Designing a minibinder for an ASCH domain-containing protein

A phenylalanine on a strand marks this site on an ASCH domain-containing protein from Desulfovibrionaceae, with other aromatic and basic residues around it. No experiment stands behind the structures or binding outcomes here; all are predictions.

Target sequence: MKKERPLFMTLKTEHYMPFRSGEKRYEIRPYGARWNEETCRIGRLASVSHGYQKKGRLIRVVTDFKKISGSLLMEADKVAVKAIWGAEALEKEYALTYC

Starting binder, a helical design of 77 residues: HNAYYNYFVGSPEGMQKAHNAMEEMGQHKMDNGDEIAAELMDALSKTTDDKEKVRIMLEYAEKSPKLKEIMERVINQ

Predicted complex (target, then binder):
């Protein structure tokens, strides 16, 4: 039986540094086949990478998972997803993975 | 550059999809030990320029049907 590998999460510097310091406790991804209750289940290891660099990768444990409508995101998160996906971003569902 | 390149670099949505695809390719490498995916991850680790990362991803997707499948699935999500 093959051992499950960590969930691979890549973060840009501005998101990685708060995650490394402990200020940031969750990451937002589109809810779907890659980011859901099974792939982000509590207890799974996560490899939190600074971009694609091999140095500074954090090994964390998933502690919580939430599926949330974009309309219910905190305002800063709404701004971020709208900048990427436009106004329709608030009609989508997101995976908040705590680790 | 080809049509995929212009799609990815032409908008914030396109670039985010490129990052999503690269991340999924990294997960595929981690899960399966795919050598082409490992070469891709190594090449991505050596650049900080997002457009160059897209160019590199497209190069490796042309060499690997699995990586191209991942890329195309992410485009259509």
């Amino acid at each position: 039986m093959k051992k499950e590998r960590p969930l691979f999460m890549t973060l840009k510097t501005e998101h990685y540094m708060p995650f490394r310091s402990g200020e940031k406790r969750y990451e937002i991804r589109p809810y779907g086949a890659r980011w859901n209750e099974e792939t982000c289940r509590i207890g799974r290891l996560a490899s939190v990478s600074h971009g694609y660099q091999k140095k500074g990768r954090l090994i964390r444990v998933v502690t919580d998972f939430k599926k949330i409508s974009g309309s219910l995101l905190m305002e800063a998160d709404k701004v971020a997803v709208k900048a990427i996906w436009g106004a329709e971003a608030l009609e989508k569902e997101y995976a908040l993975t705590y680790c | 550059h080809n049509a995929y390149y212009n799609y990815f670099v032409g908008s914030p949505e396109g670039m985010q999809k490129a990052h999503n695809a690269m991340e999924e390719m990294g997960q595929h490498k981690m899960d399966n030990g795919d050598e082409i995916a490992a070469e891709l991850m190594d090449a991505l680790s050596k650049t900080t320029d997002d457009k160059e990362k897209v160019r590199i991803m497209l190069e490796y997707a042309e060499k690997s049907p699995k990586l191209k499948e991942i890329m195309e699935r992410v485009i259509n999500q």

Each step changes the template, meaning the best binder so far, and is compared with it.

Step 1. Are V9T and Q27E worth making together? Prediction: Probably not; binding is predicted to fall sharply. Binder V9, in helix 1, has no steady target contact. Q27, in helix 2, hydrogen-bonds to target R34 and the backbone of target P6 and F8. The variant finds no reliable pose, and this step cannot separate the two changes.

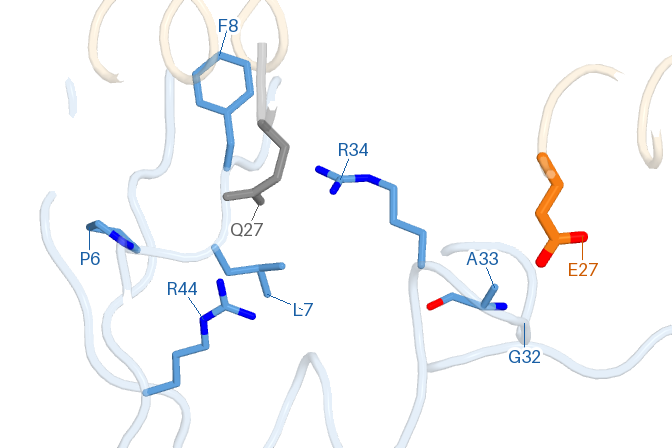
Q27E near target P6, F8 and R34, with the old side chain gray, the new one orange and target residues blue. Each close-up shows one of several predicted models, with close polar atoms joined by dashes; a bond that most other predictions lack is treated as absent in the text.

Step 2. Is predicted binding stronger or weaker with E24N and D50R? Prediction: Much weaker. Binder E24, in helix 2, rests against target R34, while D50, in helix 4, grazes target K12. Both changes remove an acid near a basic residue, which may explain why no convincing complex forms.

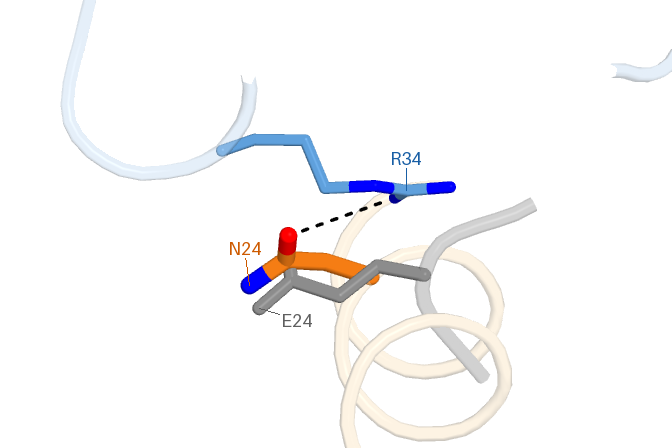
E24N beside target R34.

Step 3. Would you keep or drop Q27E on its own? Prediction: Drop it; modelled binding suffers badly, and the pose becomes uncertain. Glutamate lacks the amide that lets glutamine donate hydrogen bonds to the target backbone, a loss this template may be unable to absorb.

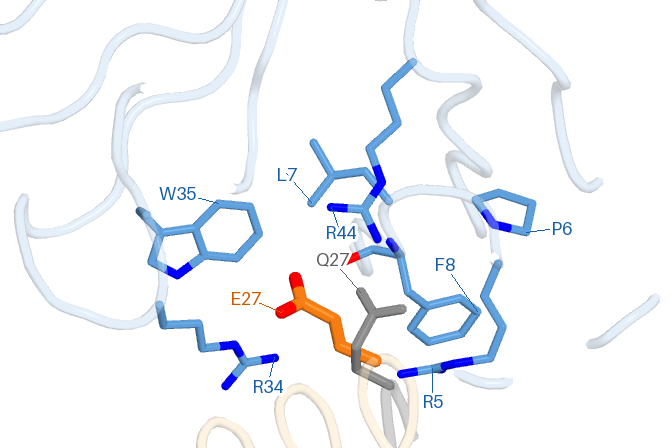
Q27E among target P6, L7, F8 and R34.

Step 4. Is G26M worth making? Prediction: Probably, yes; a gain in binding is expected. Binder G26, in helix 2, hardly reaches target F8, whereas methionine lies against both F8 and target Y52, plausibly filling a gap between the rings. Binder M41 also gains contact with F8, though E23 trades one hydrogen bond to target T10 for packing. G26M enters the template.

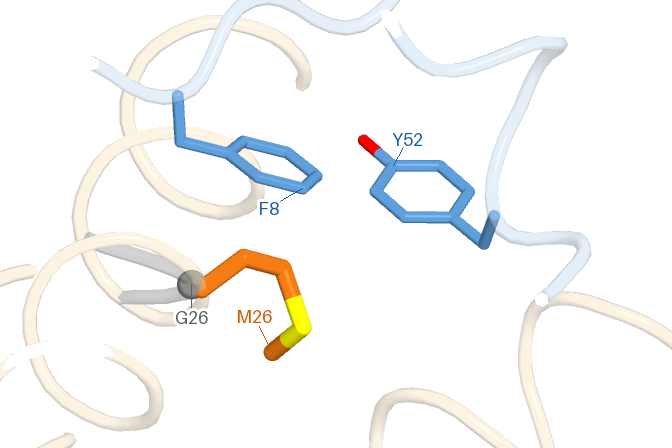
G26M with target F8 and Y52.

Step 5. Does H19R make predicted binding stronger or weaker? Prediction: Far weaker. Binder H19, in helix 2, only brushes target K12 and Y52. With arginine there, the binder cannot be placed reliably, a result those light contacts do little to explain.

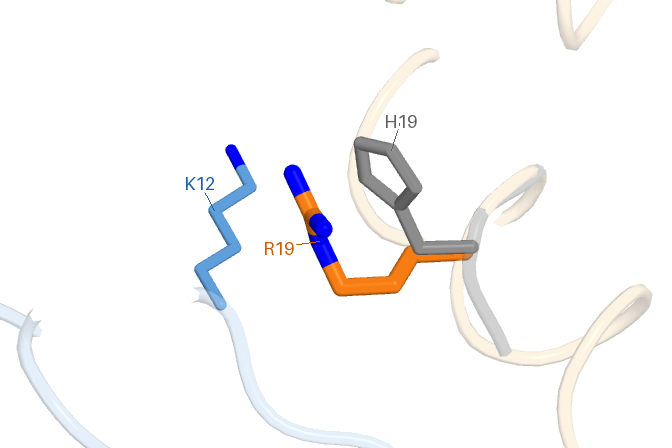
H19R near target K12.

Step 6. Would you keep the D31E variant or drop it? Prediction: Drop it; computed binding falls steeply. Binder D31, in helix 2, just reaches target R5. Glutamate keeps the charge and adds only one carbon, yet no dependable pose emerges. The contacts offer no reason.

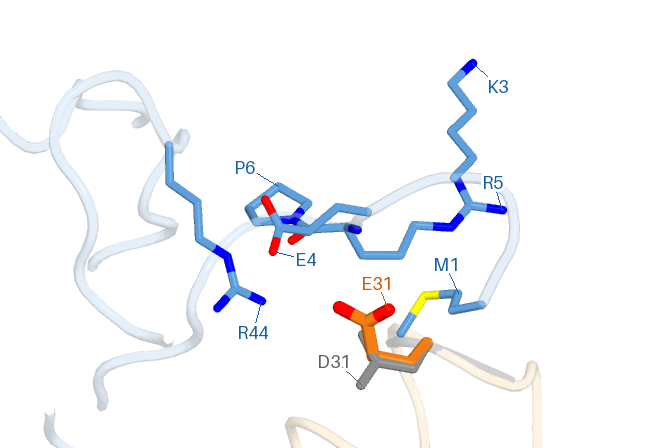
D31E near target R5 and R44.

Step 7. Is E23M a worthwhile change? Prediction: Probably not; a large loss of binding is expected. Binder E23, in helix 2, lies against target F8, T10 and W35, hydrogen-bonds to the T10 backbone and forms a salt bridge with target R29. Methionine can pack but cannot replace these polar links, which likely explains the lack of a settled pose.

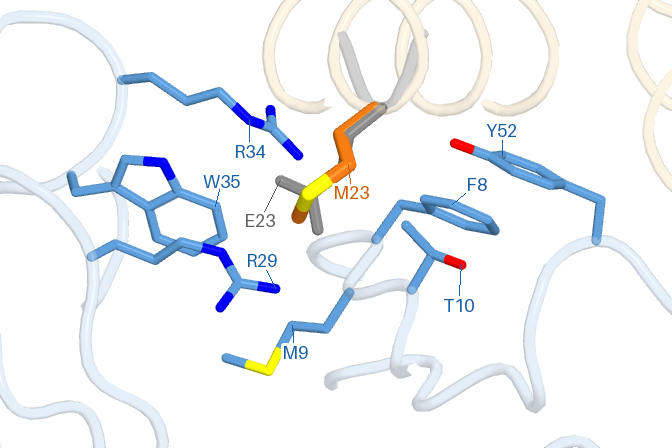
E23M among target F8, T10, R29 and W35.

Step 8. Stronger or weaker: which describes predicted binding with E13N? Prediction: Weaker. Binder E13, in helix 2, rests on target W85. The shorter asparagine gives up that contact, while its backbone hydrogen-bonds to that of target I84. Binder M41 also loses target F8, so the new bond seems not to repay the lost packing.

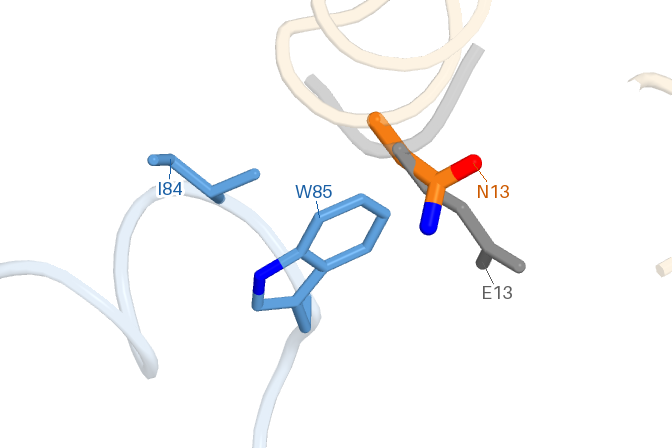
E13N beside target I84 and W85.

Step 9. Should E23N be kept or dropped? Prediction: Drop it; modelled binding suffers. The binder adopts a different pose, with N23 against target R60 and V61 and hydrogen-bonded to the V61 backbone. Short and uncharged, asparagine apparently cannot hold the original place by target T10 and R29.

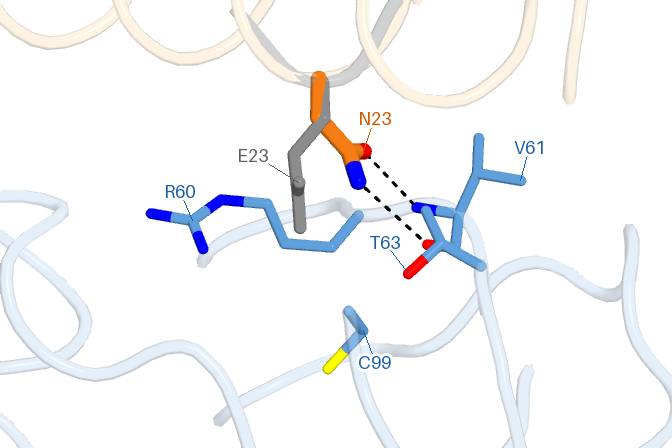
E23N with target R60, V61, T63 and C99.

Step 10. Are H19R and K53Q worth making together? Prediction: Probably, yes; binding is predicted to improve. Binder R19 now lies against target K12 despite their like charges. Position 53, in helix 4, only skims target Y52 before and after. Since H19R alone fares poorly on this same template, removing the lysine's charge may offset the added arginine, but the contacts do not show how. Both changes join the template.

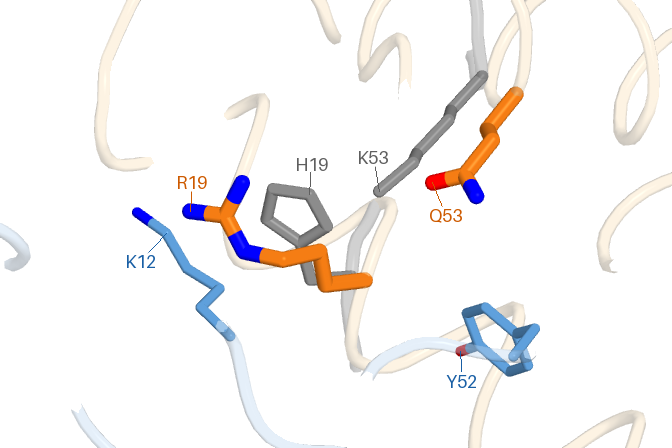
H19R and K53Q with target K12 and Y52.

Step 11. With D31R and S45D, is predicted binding stronger or weaker? Prediction: Much weaker, with no trustworthy pose. Binder D31 grazes target K2 and R5, which could repel an arginine. Binder S45, in helix 3, touches target K54, where an acid might seem welcome. Either change could be responsible.

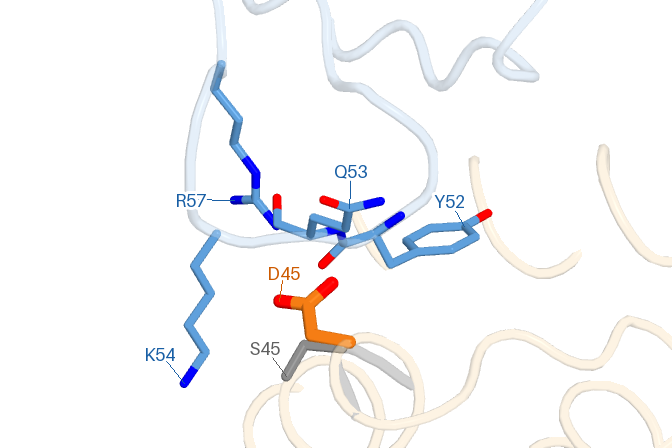
S45D near target Y52, Q53, K54 and R57.

Step 12. On the current template, would you keep or drop Q27E? Prediction: Either way; computed binding hardly shifts. Binder E27 loses the hydrogen bond to the target P6 backbone, keeps the one to target F8 and forms a salt bridge with target R34. Unlike the starting design, this template tolerates the change, perhaps because it is better supported elsewhere. Q27 stays.

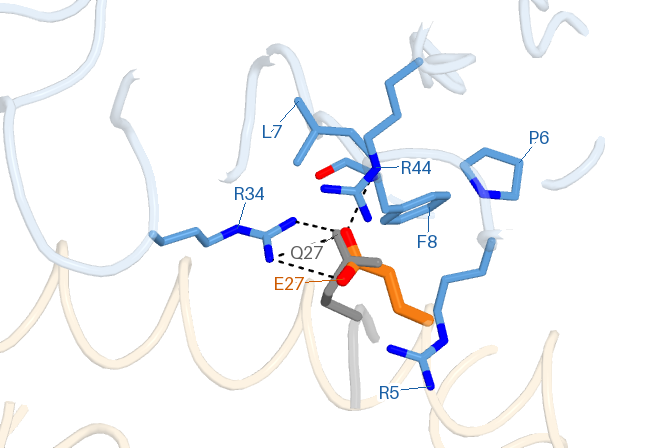
Q27E among target R5, P6, F8 and R34.

Step 13. Is the pair M22S and E23Q worth making? Prediction: Probably not; binding is expected to drop sharply. At binder position 22, in helix 2, serine still touches target Y52 and adds a hydrogen bond to it, but offers less nonpolar surface. Binder Q23 hydrogen-bonds to the backbone of target F8 and T10, yet lacks glutamate's salt bridges to target R29 and R34. Lost charge is a plausible cause, though M22S may contribute.

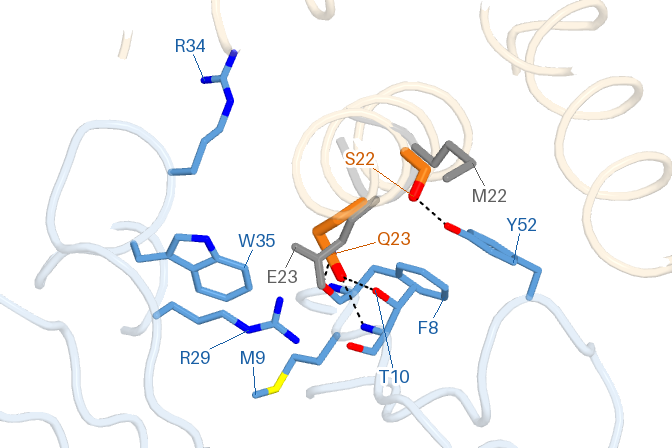
E23Q and M22S with target F8, T10, R29, R34 and Y52.

Step 14. Is the M22F variant's predicted binding stronger or weaker? Prediction: Far weaker. Binder M22 nestles against target Y52, and with phenylalanine no credible pose appears. A rigid ring may not fit where a flexible chain does.

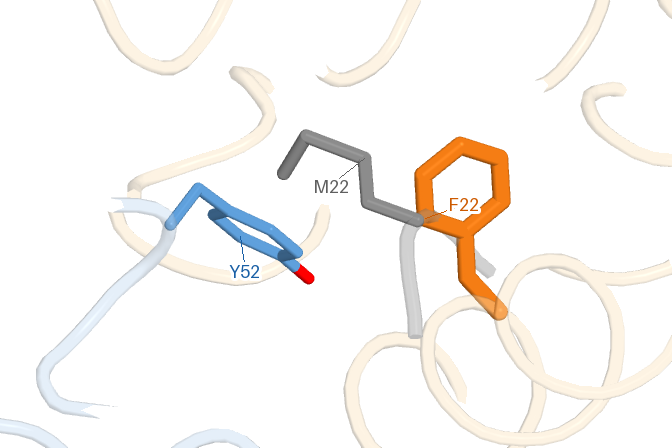
M22F beside target Y52.

Step 15. Would you keep or drop V9T with M26G? Prediction: Either way; modelled binding stays about level. Binder position 9 still has no steady target contact, and glycine at 26 gives up most of the packing on target F8. The methionine may matter less on this template, although V9T clouds the comparison. Neither change is carried forward.

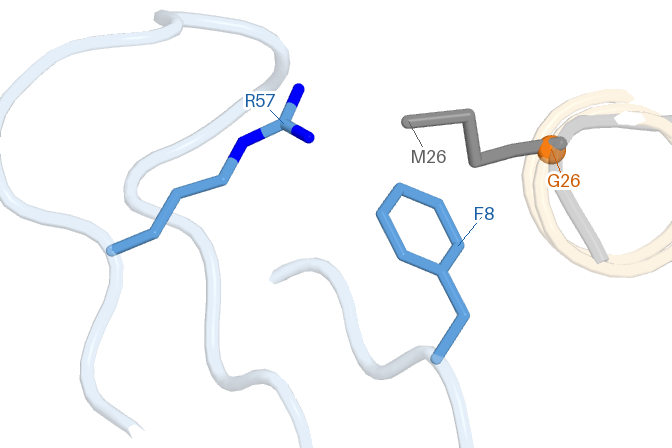
M26G with target F8 and R57.

Step 16. Are E23M and S45V worthwhile together? Prediction: Probably not; a steep fall in binding is predicted, and the pose is unresolved. The binder loses the carboxylate that pairs with target R29 and R34, and puts a branched, nonpolar residue where S45 meets target K54. Step 7 suggests that E23M could suffice to explain the result.

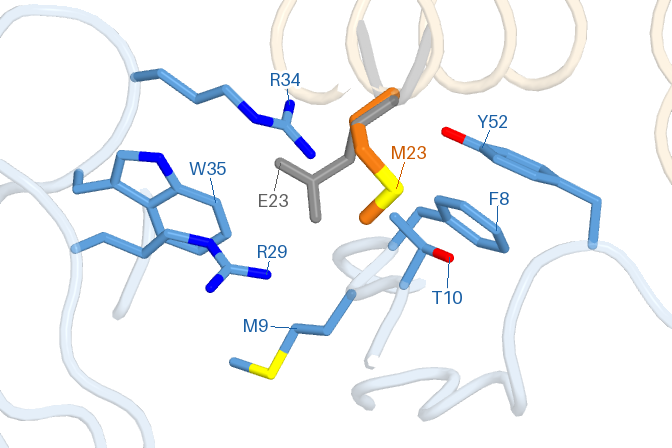
E23M among target F8, T10, R29 and R34.

Step 17. On the current template, does D31E give stronger or weaker predicted binding? Prediction: Neither; about equal. Binder D31 scarcely meets target K2 and R5, while the longer glutamate rests on R5 and forms a salt bridge with target R44. Such an exposed ion pair may be worth little. The change is tolerated, unlike in step 6, but D31 stays.

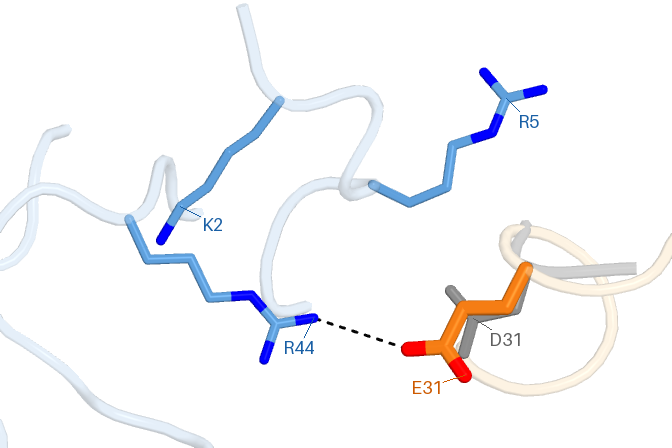
D31E with target K2, R5 and R44.

Step 18. Should Q16W be kept or dropped? Prediction: Either way; little change in binding is expected. Binder Q16, in helix 2, lies against target I84 and W85. Tryptophan keeps both and reaches target R29 and P30, but binder K17 loses its contact with W85. Gains and losses may cancel, and the template is unchanged.

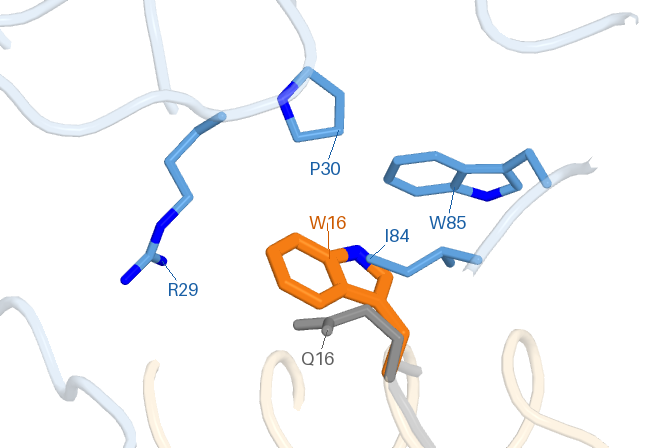
Q16W among target R29, P30, I84 and W85.

Step 19. Is Q16E worth making? Prediction: Probably, yes; binding is predicted to strengthen. Glutamate preserves glutamine's packing on target I84 and W85 and adds a salt bridge to target K12, possibly easing that lysine's repulsion of binder R19. R19 also gains packing and a backbone hydrogen bond at target T10, though it nears the like charge of target R29. Q16E enters the template.

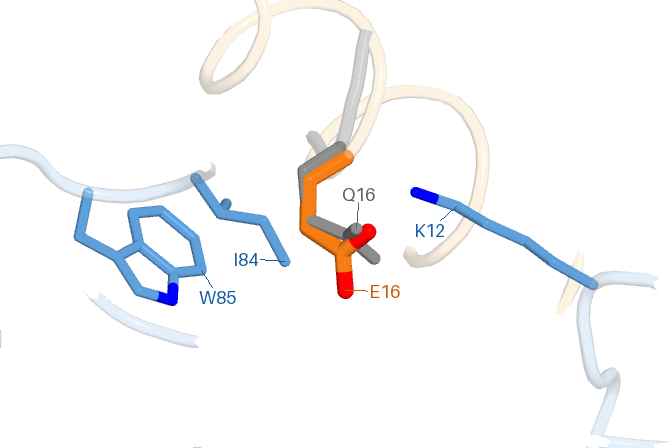
Q16E with target K12, I84 and W85.

The best design carries Q16E, H19R, G26M and K53Q. It has a confidently modelled interface and is predicted to bind far better than the start.

Final binder: HNAYYNYFVGSPEGMEKARNAMEEMMQHKMDNGDEIAAELMDALSKTTDDKEQVRIMLEYAEKSPKLKEIMERVINQ

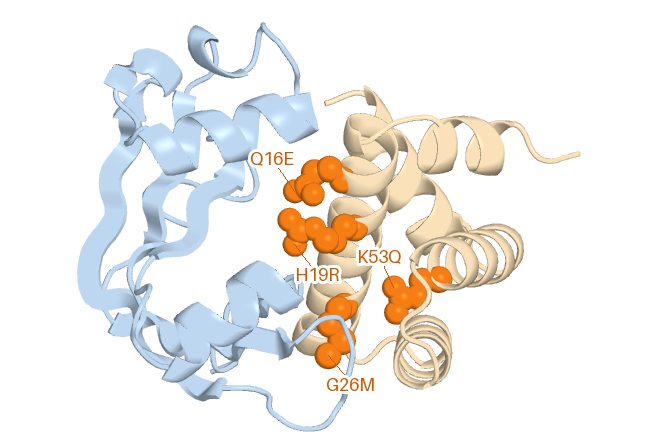
The whole final complex, with the target pale blue, the binder pale orange and side chains that differ from the start as orange spheres.

The predictions favor a binder whose second helix carries the interface. Glutamate at 23 is the clearest preference: it reaches the target T10 backbone and target R29 and R34, and every variant replacing it fares worse. Glutamate at 16 suits target K12, and glutamate at 13 supplies packing on target W85. Flexible methionines at 22 and 26 suit target Y52 and F8, although the benefit at 26 may depend on the template. Glutamine at 27 is the safer partner for the target backbone at P6 and F8. In helix 3, binder L44 rests on target Y52, while D42 and S45 meet target K54.

The predictions argue against a neutral residue at binder position 23, phenylalanine at 22, asparagine at 13, and arginine at 19 without its partner K53Q. They also advise caution in removing acids near this basic surface, and give no reward for extra bulk at 16 or a longer acid at 31.